Design review of a nanobody against a Sphingomonas DUF306 protein

A tryptophan on a helix is the most distinctive residue of this site on the DUF306 domain-containing protein from Sphingomonas pseudosanguinis. The site also takes in a strand and a loop that carries a leucine. Every structure and outcome here is computed rather than measured, so read each effect on binding as a prediction.

Target sequence: MKCKLLLLCLLASCGSQEREVWTSVAMDGRRRSGFEIVTQDGQIVAGFDGCNRWAVSAQKDMINTELEECASDPLRAAYWALVRDGGAKPVRQERQLLLRRSGHQGIFIPKQ

Starting nanobody (VHH): EVQLVESGGGQVETGGSLRLSCQASGSTFEVRQYAWFRQRPGKEREFVATIVVPSGSTTYGSSVKGRFTISRDNAKSTVYLQMNSLKPEDTAVYYCYAFSFEGSSWGQGTQVTVSS

Computed backbone of the complex, before any changes:
Amino acid sequence: MKCKLLLLCLLASCGSQEREVWTSVAMDGRRRSGFEIVTQDGQIVAGFDGCNRWAVSAQKDMINTELEECASDPLRAAYWALVRDGGAKPVRQERQLLLRRSGHQGIFIPKQ
Amino acid sequence: EVQLVESGGGQVETGGSLRLSCQASGSTFEVRQYAWFRQRPGKEREFVATIVVPSGSTTYGSSVKGRFTISRDNAKSTVYLQMNSLKPEDTAVYYCYAFSFEGSSWGQGTQVTVSS
């Protein structure tokens, strides 16, 4: 029955295949926009560090997909502490995504 | 911080080959990705090739794919660009680039001139 197969396909793909893009509103307690993370299946798979876009490759390397010279920004290091090497486990809280790791924290909201 | 010094540039005839080197020093254990860029006369800086440090995966710009090869020597903290089948269009200043989670670095560049 096509409805049964469509339901199983929807259940199999429902909620676990969605790619979501988030943008920062705070980093380490300071108001800061412009950082981004991309989640897929609840895992951080890509982002923007305020300068370079990056993604996790098939070999699980975090690679810059843009290569730009970056101005110094101490919050960029805080961003990387949250997202590098598999990243902090994201916690959804209402319309926010919270990351916390190694003494750093980030608050993100959905990017339109 | 990582410092980068390019070498191996020079003049070569069309069809020839040249190998550029980029010696990295400083906090090189932090480098995640190396790349080569070039700036041709009157043009913006453009991507040439990149190598990811952990896996060794490489990616090339369409104008150099099949002719140029990026590689590195872990023990010497050195990145290479082997350039074969050179054309006058390859005349440029070539820059080495390094990315780490702490920041990025550029070399001063080395001139490559391909004569007819």

Residues are numbered sequentially along each chain, not by an antibody scheme. At the start, the binder's CDR3 residues F99 and F101 lie against the tryptophan, target W80, while binder F37, F47 and Y97 gather around target L67. CDR1 and CDR2 meet the target strand from D61 to N64. All mutations are in the binder.

1. P54->S replaces a CDR2 proline that only grazes target D61. The candidate ranks lower than the starting sequence, which remains the working design. It yields no reliable pose, and with so little direct contact at stake, the proline may matter mainly for the shape of its loop.

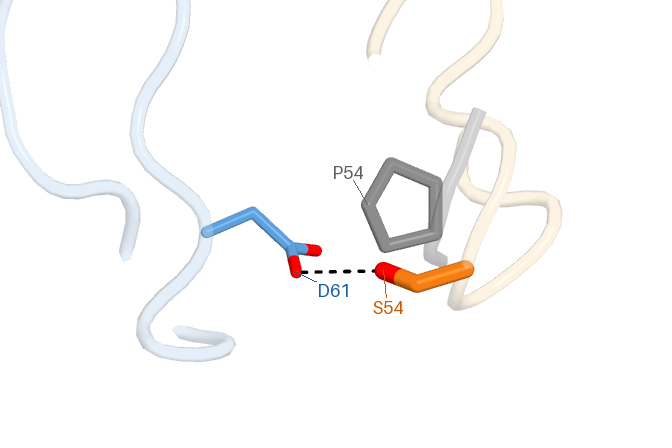
P54->S beside target D61, with the old side chain in gray, the new one in orange and the target in blue. The close-ups each come from a single predicted structure, whose polar contacts are dashed; a bond that most other predictions lack is treated as absent in the text.

2. E30->D shortens an acidic CDR1 side chain that has no consistent contact with the target. Predicted affinity is essentially unchanged, and the mutation is not kept. The aspartate finds no steady partner either, which probably explains the indifference.

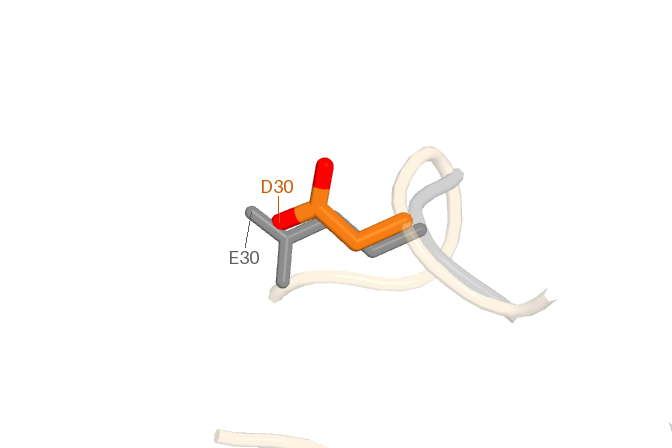
E30->D, with no target residue near enough to be drawn.

3. Q33->I changes the CDR1 glutamine that hydrogen-bonds to the backbone of target N64. The modelled interaction gets weaker. No dependable pose emerges, but an isoleucine side chain cannot make that bond, a plausible cause of the loss.

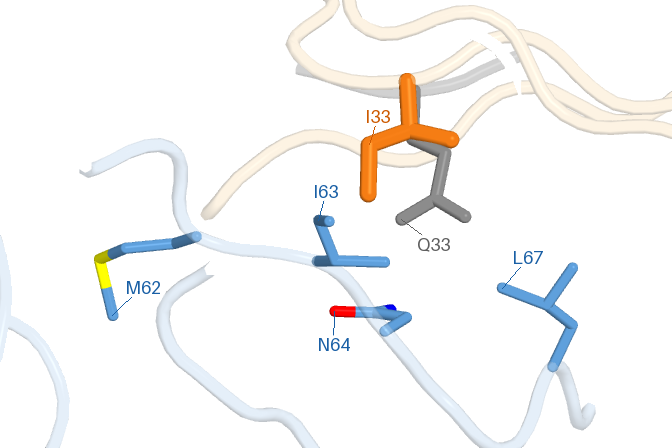
Q33->I with target M62, I63, N64 and L67.

4. P54->H/F99->Q alters both the proline near target D61 and the CDR3 phenylalanine resting on target N64 and W80. The pair underperforms in silico and cannot be placed on the target with confidence. A looser CDR2 or the loss of an aromatic partner for W80 could be responsible, and the effects cannot be separated.

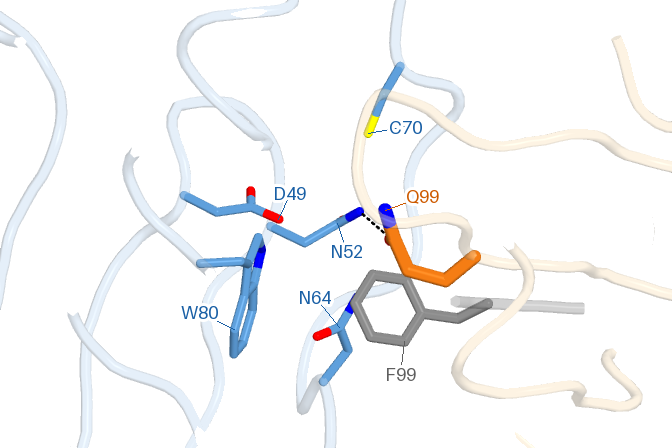
F99->Q with target D49, N52, N64, C70 and W80.

5. R32->N replaces a CDR1 arginine that just brushes target D85. The modelled interface improves, and this becomes the working design. Binder N32 hydrogen-bonds to the backbone of target M62, suggesting that a short amide fixed to the strand is worth more than a long, flexible side chain hovering near an acid.

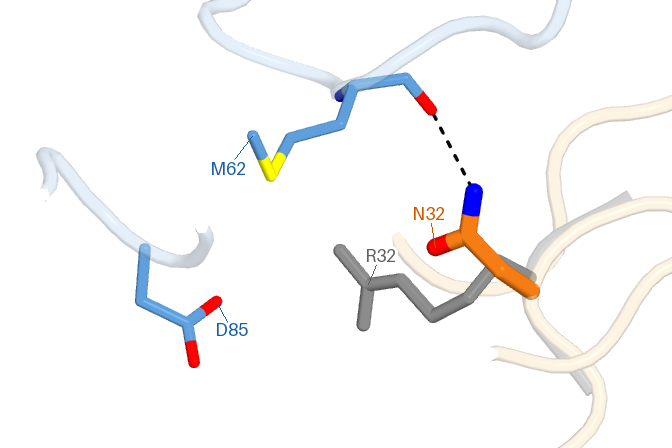
R32->N with target M62 and D85.

6. Y97->V removes a CDR3 tyrosine that, in the working design, lies against target L67 and hydrogen-bonds to target N64 and the E68 backbone. Predicted affinity is far lower, and no trustworthy pose is found. Valine has neither the reach nor the hydroxyl of tyrosine, and this version of the interface appears to depend on them.

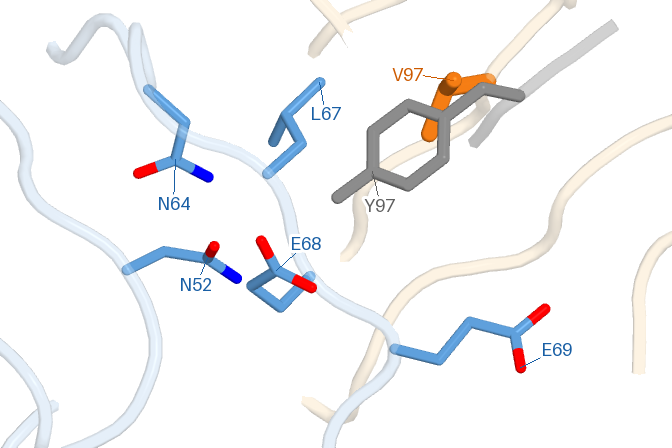
Y97->V with target N52, N64, L67, E68 and E69.

7. Q33->T revisits the glutamine, which now rests against target N64 as well as bonding to its backbone. The candidate ranks far lower. Its placement is uncertain, but threonine, although polar, is probably too short to reach the same backbone group.

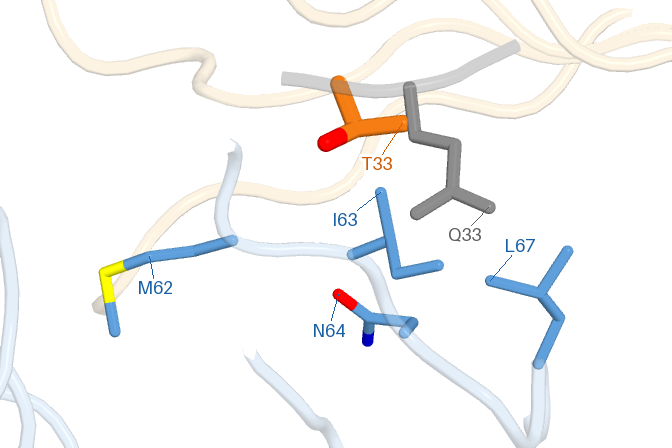
Q33->T with target M62, I63, N64 and L67.

8. Q33->A cuts the same partner of target N64 down to a methyl group. The modelled interface deteriorates sharply, again without a reliable pose. Taken together, isoleucine, threonine and alanine suggest that the position needs both the length of glutamine and its hydrogen-bonding tip.

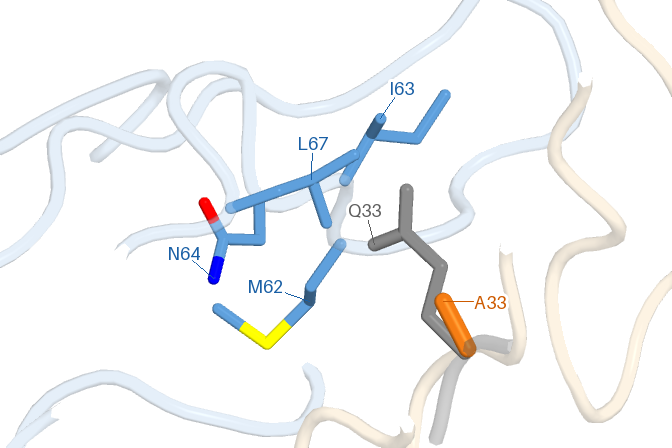
Q33->A laid onto the earlier design's pose, with target M62, I63, N64 and L67.

9. G103->Y/S104->N changes a CDR3 glycine with no lasting target contact and a serine that hydrogen-bonds to the backbone of target E68 and C70. The candidate outperforms the working design in silico, and both mutations are carried forward. Binder Y103 has no steady contact either, N104 sits against target C70, and binder E102 now touches target A77. The loop may settle better against the helix, but neither mutation can take the credit alone.

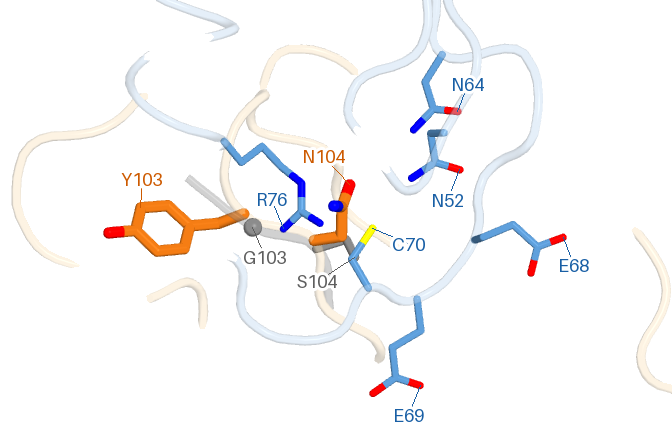
G103->Y/S104->N with target N52, N64, E68, E69, C70 and R76.

10. F99->W enlarges the ring that meets target N64 and W80. The modelled interaction gets stronger, and the mutation joins the working design. Binder W99 keeps those contacts and adds target I63, so the broader indole probably fills the space between strand and helix more completely.

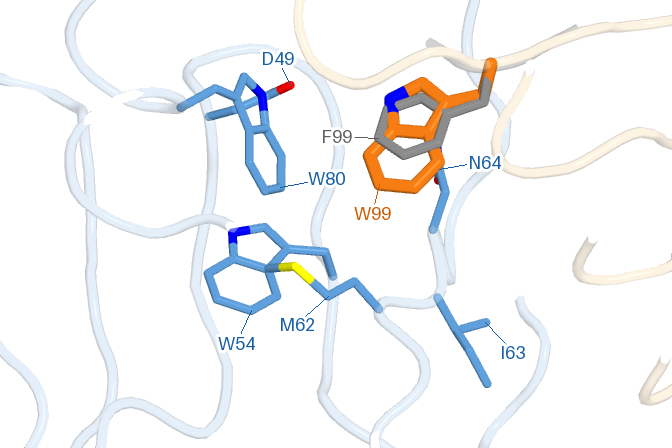
F99->W with target D49, W54, M62, I63, N64 and W80.

11. Y97->V returns in the current working design, where the tyrosine contacts target L67 and E68 and hydrogen-bonds to N64 and the E68 backbone. The candidate ranks about the same, and the tyrosine stays. Binder V97 still touches target L67, which gains binder W99 as a partner and loses F47, while binder N104 trades its packing against target C70 for a bond to the E68 backbone. The contrast with candidate 6 suggests that the intervening CDR3 mutations let neighbours cover for the tyrosine.

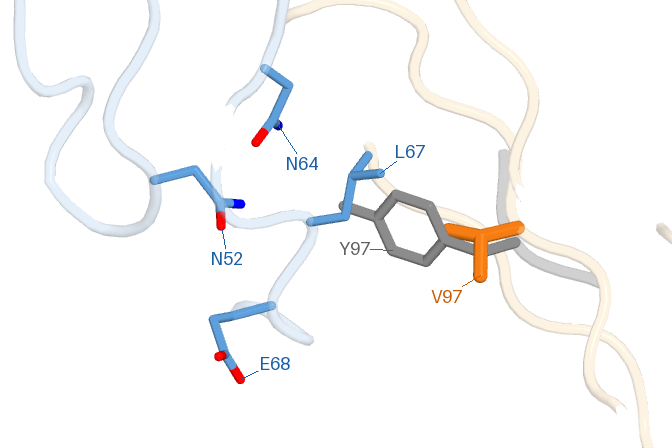
Y97->V with target N52, N64, L67 and E68.

12. W99->F/N104->S restores the starting residues in place of the tryptophan on target I63, N64 and W80 and the asparagine that touches target C70 and bonds to its backbone. Predicted affinity is lower. Binder F99 misses I63, S104 keeps the backbone bond without the packing, and binder E102 leaves target R76. The smaller side chains seem to fit less snugly, in line with candidate 10, though the share due to position 104 is unknown.

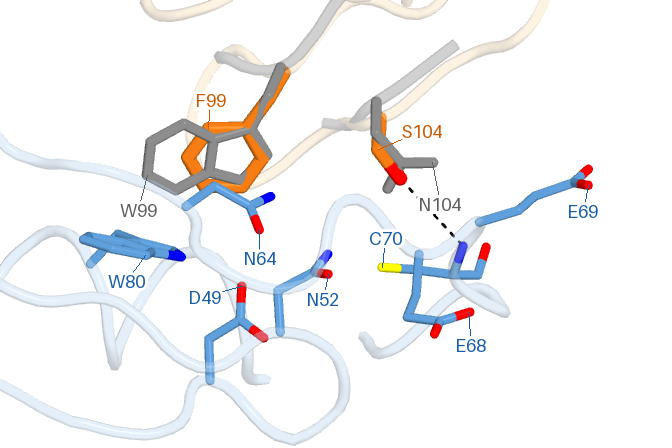
W99->F/N104->S with target residues including N64, E68, C70 and W80.

13. Y97->D puts an acid in place of the tyrosine that engages target N64, L67 and E68. The modelled interface deteriorates. Binder D97 keeps only the L67 contact, and the pose shifts: binder Q33 gains target I63 and binder F37 gains target T65 and E66, while binder N32, F47 and V52 lose their holds on target M62, L67 and I63, respectively. Since valine is tolerated in this same design, the likely trouble is a negative charge beside a leucine and an acidic loop.

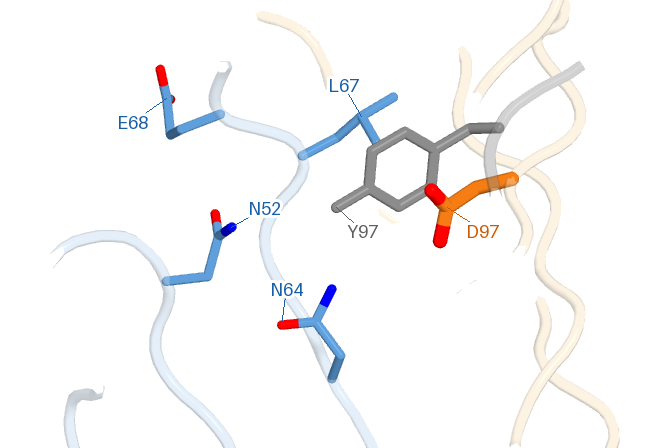
Y97->D with target N52, N64, L67 and E68.

14. F101->L swaps the CDR3 ring lying against target M62, W80 and R84 for an aliphatic side chain. This candidate underperforms in silico. Leucine reaches the same residues, although binder Q33 loses its packing against target N64. The contacts explain little here, but a flat ring may cover the methionine, indole and arginine more closely.

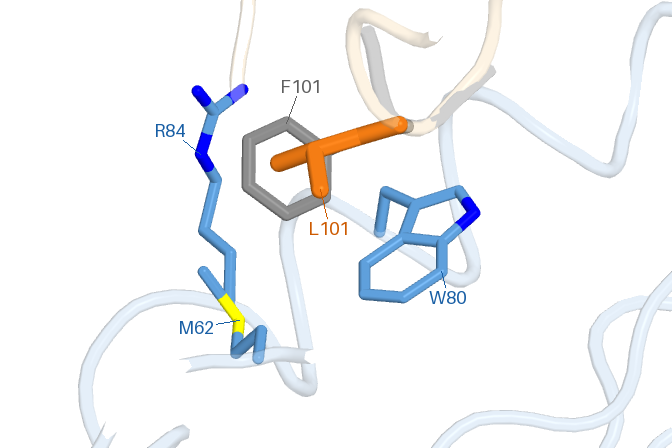
F101->L with target M62, W80 and R84.

15. F101->V puts a still smaller, branched residue in place of the ring on target M62, W80 and R84. The modelled interaction gets much weaker. Binder V101 keeps W80 and R84 and makes a backbone hydrogen bond to W80, but no longer reaches M62. Binder E102 gains target W80 and loses R76, and binder N104 stops packing against target C70. With leucine, this suggests a cost that grows as the side chain shrinks.

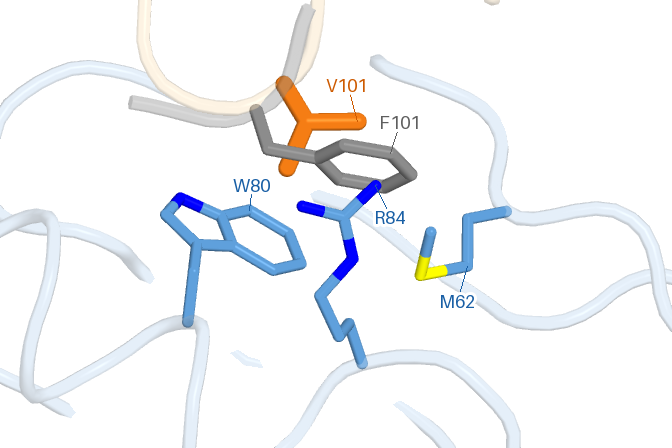
F101->V with target M62, W80 and R84.

16. S57->A/E102->D changes a CDR2 serine that hydrogen-bonds to target Q59 and a CDR3 glutamate lying along target R76 and A77. Predicted affinity holds about level, and neither mutation is kept. Binder A57 has no steady contact, D102 retains both helix contacts, and W99 loses target I63. Unless the mutations offset each other, the Q59 bond and the length of the acid seem to matter little.

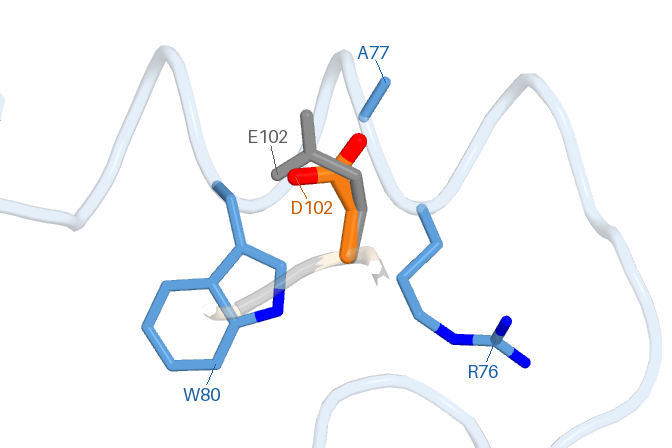
E102->D with target R76, A77 and W80.

The best design overall is candidate 10, which carries R32->N/F99->W/G103->Y/S104->N. It ranks far higher than the start, and its interface is predicted with confidence.

Final nanobody: EVQLVESGGGQVETGGSLRLSCQASGSTFEVNQYAWFRQRPGKEREFVATIVVPSGSTTYGSSVKGRFTISRDNAKSTVYLQMNSLKPEDTAVYYCYAWSFEYNSWGQGTQVTVSS

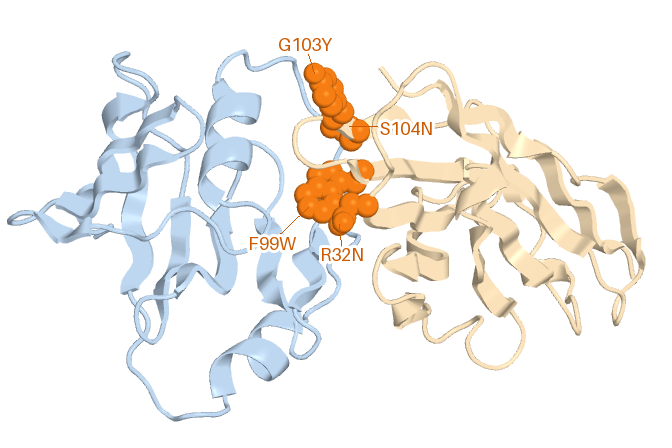
The whole final complex, with the target in pale blue, the binder in pale orange and the side chains that differ from the start as orange spheres.

The predictions favor a binder that sets large aromatic side chains against target W80 and its neighbours, with tryptophan at 99 and phenylalanine at 101. Along the target strand they favor amides that reach the backbone: asparagine at 32 for M62 and glutamine at 33 for N64. Target L67 is covered by binder F37, F47 and Y97, and valine matches the tyrosine only once the CDR3 mutations are present. Binder Y103 and N104 are supported as a pair, while positions 30, 57 and 102 appear to tolerate the modest changes tried. The models argue against smaller aliphatic residues at 101, an acid at 97, giving up the glutamine at 33 and replacing the proline at 54.